# Mutating an antibody Fv against a mayfly coiled-coil-helix protein

The starting design was an antibody Fv lying across a mostly helical target, coiled-coil-helix-coiled-coil-helix domain-containing protein 7 from Cloeon dipterum (possibly just one domain of it). All structures and binding effects here are computed estimates that would need confirming at the bench.

Target: MRNDPAKLTSEYNNPCLKEQELSFKCMHDNNFDRDSCTNVFKNYQVCKEFWNHIKVQRRRDGIKPYMPPPEERDQIKSDYLNSRKKW

Starting Fv: VH: QVQLLESGGKLVKPGGSLRLSCAASGFTFSKYDMIWIRQAPGKGLEWISYIDGDGSNIIYADSLMGRFTISRDNAKNSLYLQMNSLRTEDTAVYYCAREVNLEEVFEGSTEISAHWGQGTLVTVSS VL: DIVMTQSPLSLPVTPGEPASISCRSSQSLRDSYGLTGLEWYLQKPGQSPQLLIYLALIDASGVPDRFSGSGSGTDFTLKISRVEAEDAGVYYCMQDLTGRRTFGGGTKVEIK

The predicted pose of the binder on its target:
Amino acid sequence: MRNDPAKLTSEYNNPCLKEQELSFKCMHDNNFDRDSCTNVFKNYQVCKEFWNHIKVQRRRDGIKPYMPPPEERDQIKSDYLNSRKKW
Amino acid sequence: QVQLLESGGKLVKPGGSLRLSCAASGFTFSKYDMIWIRQAPGKGLEWISYIDGDGSNIIYADSLMGRFTISRDNAKNSLYLQMNSLRTEDTAVYYCAREVNLEEVFEGSTEISAHWGQGTLVTVSS
Amino acid sequence: DIVMTQSPLSLPVTPGEPASISCRSSQSLRDSYGLTGLEWYLQKPGQSPQLLIYLALIDASGVPDRFSGSGSGTDFTLKISRVEAEDAGVYYCMQDLTGRRTFGGGTKVEIK
């Protein structure tokens, strides 16, 4: 399961795969009561907004691949968190 | 459970000094940014100061520059506000607060919140 | 500093009815990574403020799902789908985009 080729491809193309999987797990664990899972859905939405903004910016700047590969993502998150502390 | 407890508020004469303390428990204090906020009687909320988790980054509201000093002691799980040259307009309830940690957002936590203490009253009056 | 303007200043509400509170910022609260530095707080009578919403959208832990945040850029809304008596108090928006937090002036919600 961890080495499923479809999951590895999804992880490369979907930086929010963990958030998506947490949303499915929440629904499963709560008998598909969406109201019990609203925050997990919102967290997934925020994740998608963050990475889509990065993709759009990289497309604007001509930096390929437009979606950052997995090995760069931790550094991008760290850069963001540090940017919130400097002003 | 996350708890913040402010202390040190009392009646002080104008020009005096006062040190407020905020005792933290129920979480890893050094991982969280902290702020002080005050609320004058019958008024809204006013941010005073910010300090990040390791104490390396500090910001003050412009109106208070030079009179107040924020600090933290992570070994004692404590946040402090040293207030000097107090004025009557500094009369307020002073809150300490633990801010949202955005790193937890990126890790998918569902236990994310901010927490405020109960406040401590500082009265500056002749 | 970023000025935060709330409306209305006072909002009397019948229990069970929806409520909507507006917050407008003097400049965009979207940061350089596309996230929005906007929070909503409730201060119930005689209590300290409690966080309701962060990043404009997300309910803080323990907040009922009848509270929802929306908006972007400079215009933000907090909605309460069915107001309950315990929702009475003063609601504040706050921005943390520039490191210098600023609060809106507050909206007092009263139960009729």
């Amino acid at each position: 399961m961890r080495n499923d080729p479809a999951k590895l491809t999804s992880e490369y193309n979907n930086p929010c795969l963990k958030e998506q999987e947490l949303s499915f797990k929440c629904m499963h664990d709560n008998n598909f009561d969406r109201d019990s899972c609203t925050n997990v859905f919102k967290n997934y939405q925020v994740c998608k907004e963050f990475w889509n903004h990065i993709k759009v910016q990289r497309r604007r700047d001509g930096i390929k691949p437009y979606m950052p590969p997995p090995e760069e993502r931790d550094q991008i998150k760290s850069d963001y968190l540090n940017s919130r502390k400097k002003w | 459970q996350v708890q913040l407890l402010e202390s040190g508020g009392k009646l002080v004469k104008p020009g005096g000094s006062l040190r407020l303390s905020c005792a933290a428990s129920g979480f890893t204090f050094s991982k969280y940014d902290m702020i002080w906020i005050r609320q004058a009687p019958g008024k809204g909320l006013e941010w005073i100061s910010y300090i990040d988790g390791d104490g390396s980054n500090i910001i003050y509201a412009d109106s208070l520059m030079g009179r107040f000093t924020i600090s933290r002691d992570n070994a004692k799980n404590s946040l402090y506000l040293q207030m000097n040259s107090l004025r009557t307009e500094d009369t307020a309830v002073y809150y300490c607060a633990r801010e949202v940690n955005l790193e937890e957002v990126f890790e998918g936590s569902t236990e994310i919140s901010a927490h405020w203490g109960q406040g401590t009253l500082v009265t500056v009056s002749s | 500093d970023i000025v935060m303007t709330q409306s209305p200043l006072s909002l009397p509400v019948t229990p069970g009815e929806p409520a909507s509170i507006s917050c407008r910022s003097s400049q965009s609260l979207r940061d350089s990574y596309g996230l929005t530095g906007l929070e909503w707080y409730l201060q119930k009578p005689g209590q300290s403020p409690q966080l309701l919403i962060y990043l404009a959208l997300i309910d803080a832990s323990g907040v009922p799902d009848r509270f929802s945040g929306s908006g972007s850029g400079t215009d933000f809304t907090l909605k309460i789908s069915r107001v309950e008596a315990e929702d009475a108090g003063v609601y504040y928006c706050m921005q943390d985009l520039t490191g210098r937090r600023t609060f809106g002036g507050g909206t007092k919600v009263e139960i009729k």

Numbering runs sequentially along each chain, without an antibody scheme. Light Tyr33, light Leu35 and heavy Phe106 gathered around target Phe50 and Tyr80, while light Asp31 and Asp96 formed salt bridges with target Arg84. To one side, CDR-L2 met target Asn39, Lys42 and Val46. To the other, CDR-H2 rested against target Trp87.

## Trial 1: light Y33S + G99D

What light Y33S + G99D did, basically, was sharply reduce predicted binding. Tyr33 in CDR-L1 had lain against target Phe50, Ile54 and Tyr80, whereas Gly99 in CDR-L3 only grazed target Trp87. The variant could not be placed reliably. Losing the aromatic ring was the likelier cause, though the added charge may have contributed. The starting design remained the current lead.

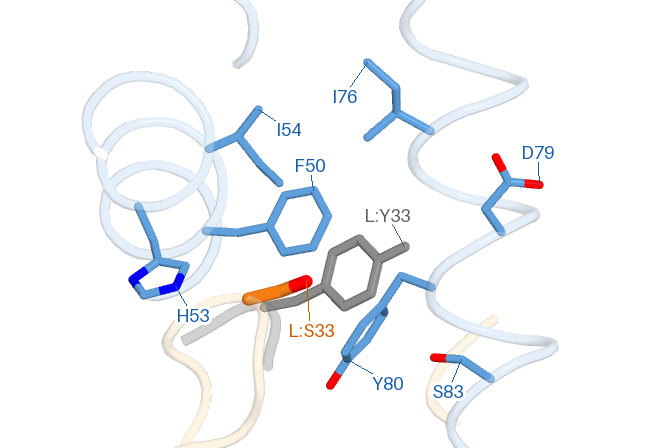
Light Y33S near target Phe50, Ile54 and Tyr80, with the old side chain gray, the new one orange and target residues blue. Only one of the repeated predictions is pictured each time, with dashes for its possible hydrogen bonds; the discussion ignores those that don't recur across predictions.

## Trial 2: heavy I59L

With heavy I59L, the Fv was predicted to bind more strongly. Both side chains at this CDR-H2 position leaned on target Trp87, and heavy Asp52 gained a salt bridge with target Lys85. Leucine branches farther from the backbone, which may have let the loop settle better. This variant became the current lead.

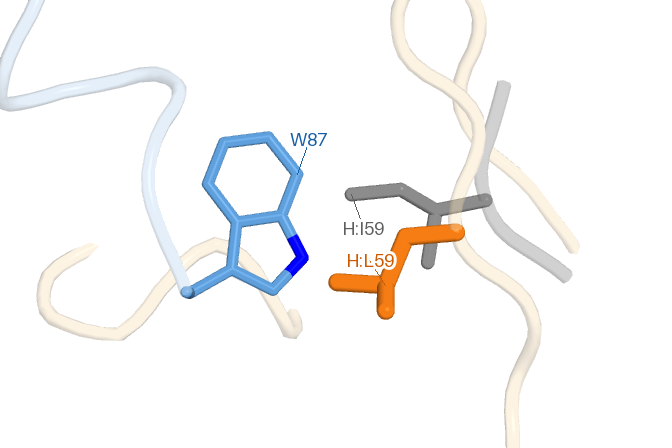
Heavy I59L beside target Trp87.

## Trial 3: heavy D33E + light I58G

The modelled grip of the heavy D33E + light I58G variant loosened. Heavy position 33 in CDR-H1 only brushed target Lys85 with either acid. In CDR-L2, Ile58 had covered target Lys42 and Val46, but glycine hardly reached Lys42, and light Asp59 lost its backbone hydrogen bond to target Asn39. The missing hydrophobic bulk probably mattered most, despite new contacts from light Leu57. Neither mutation was kept.

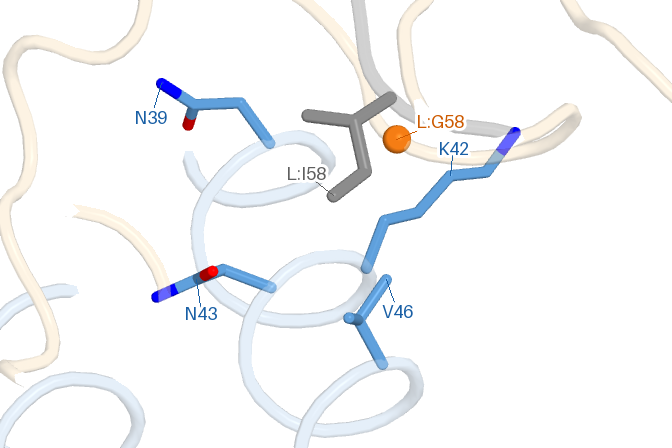
Light I58G with target Asn39, Lys42, Asn43 and Val46.

## Trial 4: heavy N57V

The predicted effect of heavy N57V on affinity was detrimental. Asn57 in CDR-H2 had rested against target Lys85, and valine made only glancing contact. A short, branched, nonpolar side chain was plausibly a poorer neighbour for lysine, and asparagine stayed.

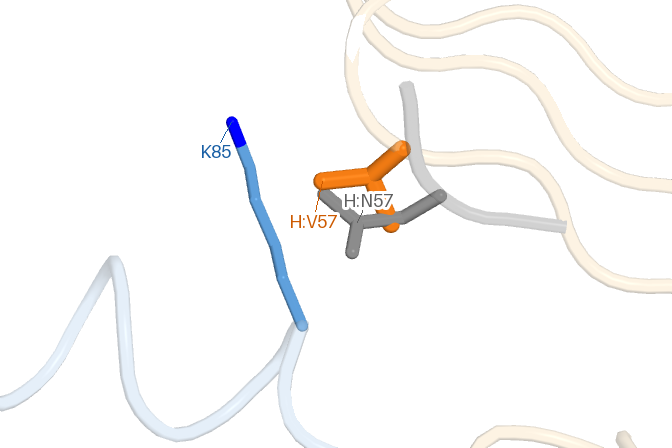
Heavy N57V next to target Lys85.

## Trial 5: heavy L102I

Heavy L102I weakened computed binding. Leu102 in CDR-H3 had contacted target Tyr80, and isoleucine kept that contact while also reaching target Arg84. The contacts therefore did not explain the loss, although branching near the backbone might have strained the loop. Leucine was retained.

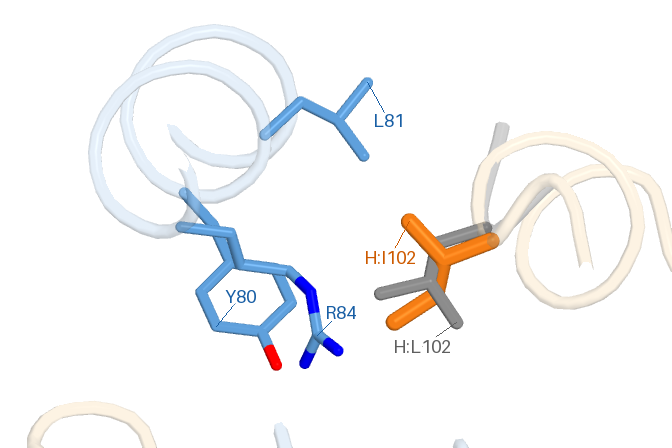
Heavy L102I with target Tyr80, Leu81 and Arg84.

## Trial 6: light I58L + D59N

Light I58L + D59N boosted predicted binding. Leu58 kept isoleucine's contacts with target Lys42 and Val46 and added Asn43. Asn59 gave up aspartate's salt bridge to Lys42, but preserved the backbone hydrogen bond to target Asn39 and nestled against that residue. Lys42 found new hydrogen-bond partners in the light framework, Ser68 and the backbone of Gly69, which may have compensated. Neither mutation could be credited alone, and both entered the current lead.

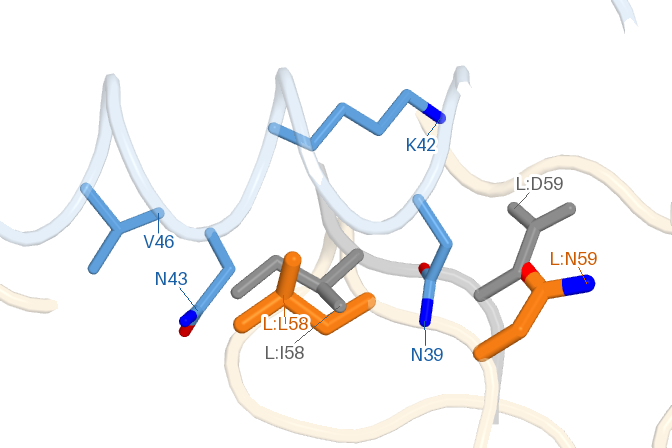
Light I58L + D59N facing target Asn39, Lys42, Asn43 and Val46.

## Trial 7: heavy D33G + light Y33K

Given heavy D33G + light Y33K, the Fv was expected to bind far less strongly. Heavy Asp33 had been only marginally in contact with target Lys85, but light Tyr33 had filled the patch of target Phe50, Ile54 and Tyr80. No dependable binding orientation emerged. A flexible, charged lysine was probably a poor substitute for the ring, though the heavy mutation could have shared the blame. Both were dropped.

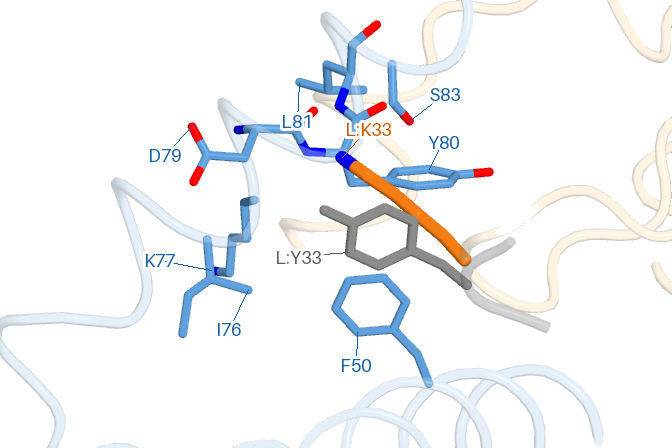
Light Y33K overlaid on the earlier design's pose, near target Phe50, Ile76 and Tyr80.

## Trial 8: light L97I + R101E

The predicted hold of the light L97I + R101E variant slackened. Both original CDR-L3 residues had skimmed target Trp87. Ile97 now skimmed target Arg84, while Glu101 and heavy Glu99 formed salt bridges with target Lys86. Meanwhile, heavy Tyr50 lost Trp87 and heavy Asp52 lost target Lys85. The new charge pairs apparently did not make up for rearranging the target's tail, and the current lead stood.

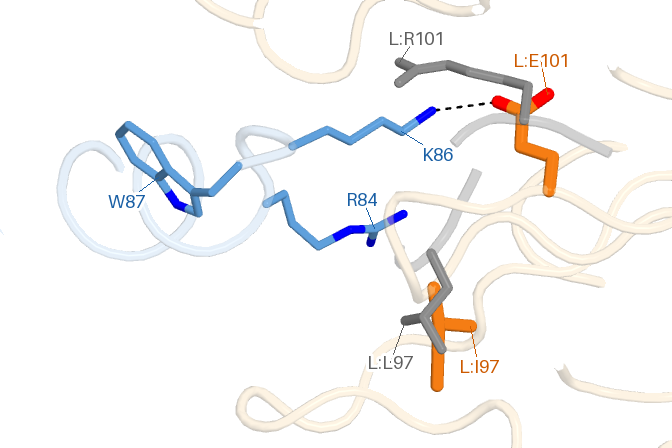
Light L97I + R101E with target Arg84, Lys86 and Trp87.

## Trial 9: light Y33R

For light Y33R, the computed effect on affinity was severely detrimental. The Fv adopted a different pose, with Arg33 against target Phe24 instead of tyrosine's partners Phe50, Ile54 and Tyr80. This single mutation isolated the position and, in line with the serine and lysine variants, suggested that the ring anchored the binding mode. Tyrosine stayed.

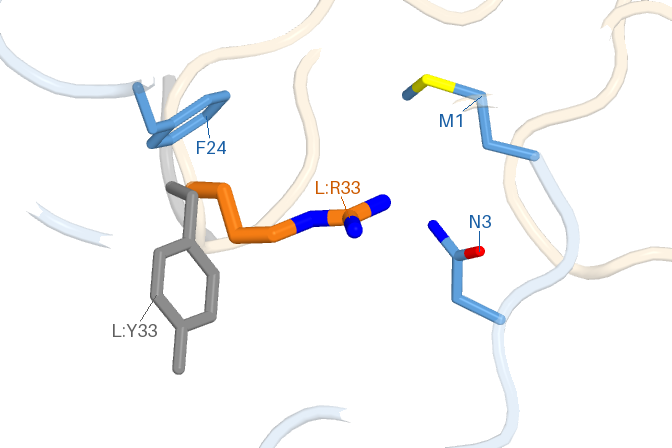
Light Y33R with the old and new binders superimposed, near target Met1, Asn3 and Phe24.

## Trial 10: heavy L59M + light L57W

Heavy L59M + light L57W weakened modelled binding. Methionine met target Trp87 as leucine had. In CDR-L2, Leu57 had made a backbone hydrogen bond to target Lys42, whereas tryptophan spread over Lys42, Gln45 and Val46. Light Leu58 lost target Asn43, and light Ser68 lost its bond to Lys42, although light Asn59 gained one. The large ring may have displaced its neighbours, but methionine's share was unresolved. Neither was adopted.

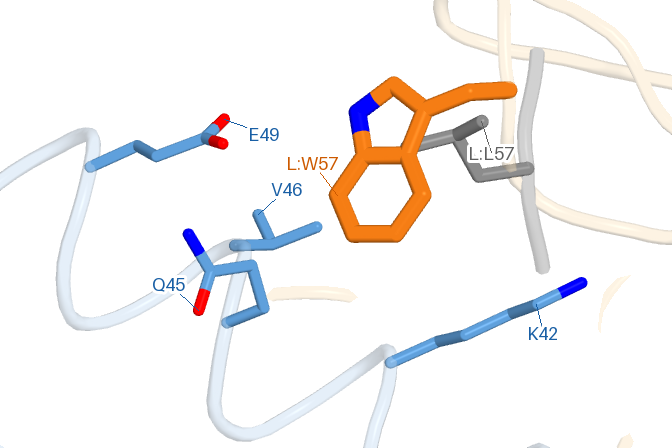
Light L57W with target Lys42, Gln45, Val46 and Glu49.

## Trial 11: light N59R

Light N59R basically left predicted binding as it was. Arginine lay against target Asn39 and kept the backbone hydrogen bond, just as asparagine had, while light Leu57 and Ser68 lost their bonds to target Lys42. A contact made through the backbone would explain the tolerance for such different side chains. The current lead kept asparagine.

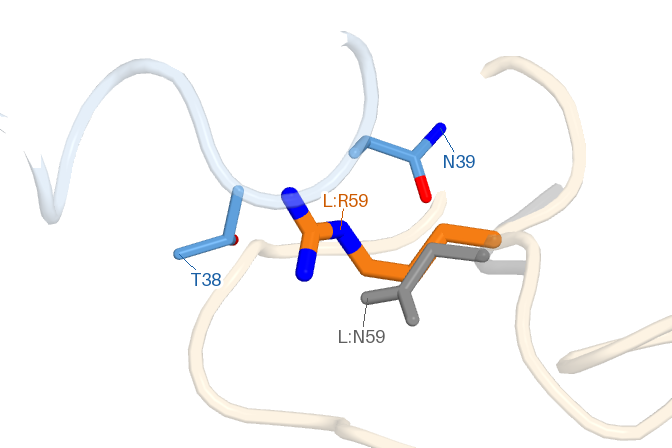
Light N59R beside target Thr38 and Asn39.

## Trial 12: heavy G108L

Once given heavy G108L, the Fv was predicted to bind more tightly. Gly108 in CDR-H3 had scarcely reached target Lys18, but leucine settled against Lys18, Glu19 and Leu22. Covering that leucine and the carbon stems of the charged residues probably outweighed the loss of heavy Glu107's backbone hydrogen bond to Lys18. The mutation joined the current lead.

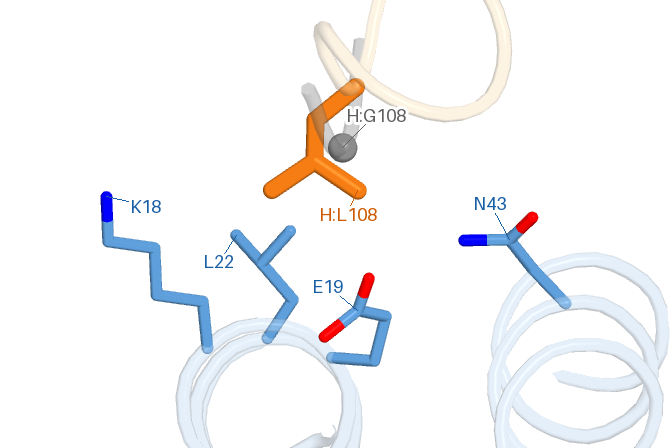
Heavy G108L with target Lys18, Glu19, Leu22 and Asn43.

## Trial 13: light R101Q

The computed grip of the light R101Q variant loosened. Neither side chain touched the target consistently, yet light Asp96 traded its salt bridge with target Arg84 for a backbone hydrogen bond. Heavy Tyr50 and Asp52 also lost target Trp87 and Lys85, as they had in the Glu101 variant. Arg101 may have organised the surrounding loops, and it was retained.

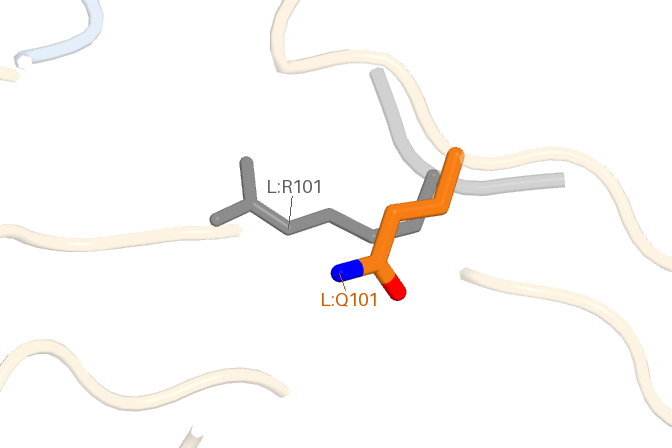
Light R101Q, with no target residue close enough to be drawn.

## Trial 14: heavy L59I + E103S

Essentially no effect on affinity was expected from heavy L59I + E103S. Ile59 still touched target Trp87, and Ser103 in CDR-H3 met target Leu81 as glutamate had. Since leucine had earlier beaten isoleucine, serine might have offset a small loss, but it was not tried alone. The current lead was unchanged.

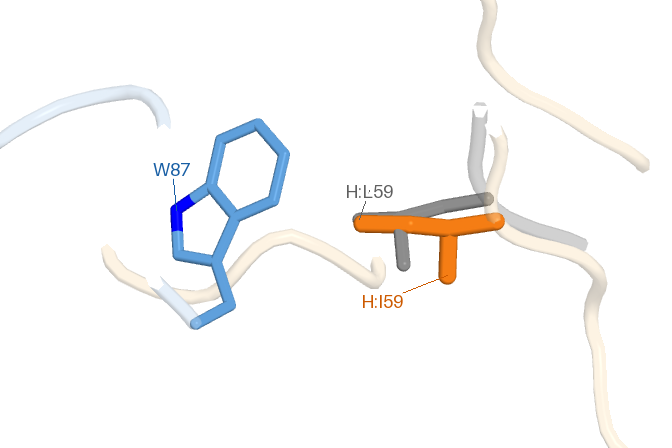
Heavy L59I against target Trp87.

## Trial 15: heavy F106T

Heavy F106T lowered predicted affinity. The CDR-H3 phenylalanine had spanned target Phe50, Lys77, Tyr80 and Leu81, and threonine reached only Tyr80. Heavy Leu108 also slipped off target Lys18 and Leu22. A new salt bridge between heavy Glu107 and Lys77 apparently could not replace so much hydrophobic contact, and phenylalanine stayed.

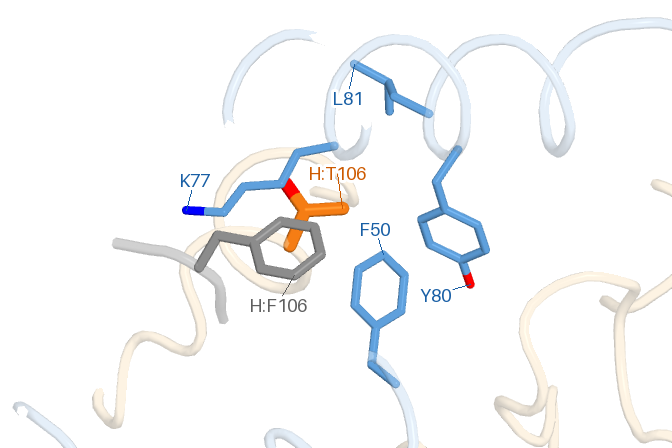
Heavy F106T among target Phe50, Lys77, Tyr80 and Leu81.

## Trial 16: light L35T + G99A

What light L35T + G99A did was reduce modelled binding. Leu35 in CDR-L1 had bridged target Phe50 and Tyr80, but the smaller, more polar threonine kept only Tyr80. Ala99 made fuller contact with target Trp87 than glycine had, while heavy Asp52 lost target Lys85. Uncovering Phe50 was a plausible cause, though the two effects were not separated. Neither mutation was kept.

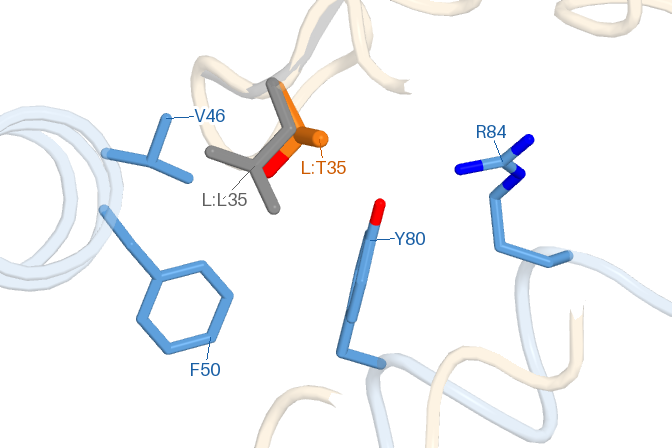
Light L35T with target Val46, Phe50, Tyr80 and Arg84.

## The resulting design

The best design came from trial 12 and carried heavy I59L + G108L and light I58L + D59N. It was predicted to bind far better than the start, with a confidently modelled interface.

Final Fv: VH: QVQLLESGGKLVKPGGSLRLSCAASGFTFSKYDMIWIRQAPGKGLEWISYIDGDGSNILYADSLMGRFTISRDNAKNSLYLQMNSLRTEDTAVYYCAREVNLEEVFELSTEISAHWGQGTLVTVSS VL: DIVMTQSPLSLPVTPGEPASISCRSSQSLRDSYGLTGLEWYLQKPGQSPQLLIYLALLNASGVPDRFSGSGSGTDFTLKISRVEAEDAGVYYCMQDLTGRRTFGGGTKVEIK

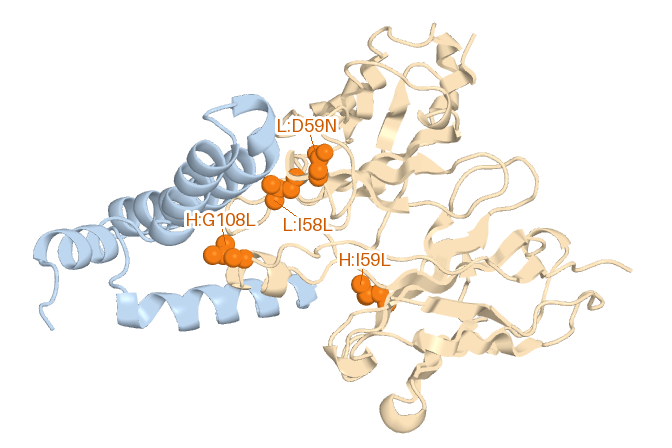
The whole final complex, with the target pale blue, the binder pale orange and side chains differing from the start as orange spheres.

## What this target wants from a binder

Above all, the predictions favored hydrophobic cover for target Phe50 and Tyr80: aromatic rings at light 33 and heavy 106, supported by leucines at light 35 and heavy 102. Around that core, they favored leucine at heavy 108 for target Lys18, Glu19 and Leu22, at heavy 59 for target Trp87 and, as part of a paired change, at light 58 for target Lys42, Asn43 and Val46.

The polar contacts of the best model included light Asp31 and Asp96 with target Arg84, heavy Asp33 with target Lys85, and several hydrogen bonds to target Lys42. Light 59 accepted asparagine or arginine, whereas heavy Asn57 and light Arg101 were best left alone.

The predictions argued against small polar or charged replacements in the aromatic patch and, less certainly, against glycine at light 58 or tryptophan at light 57. Extra contacts or salt bridges were no guarantee of better predicted binding, especially when existing contacts were lost in exchange.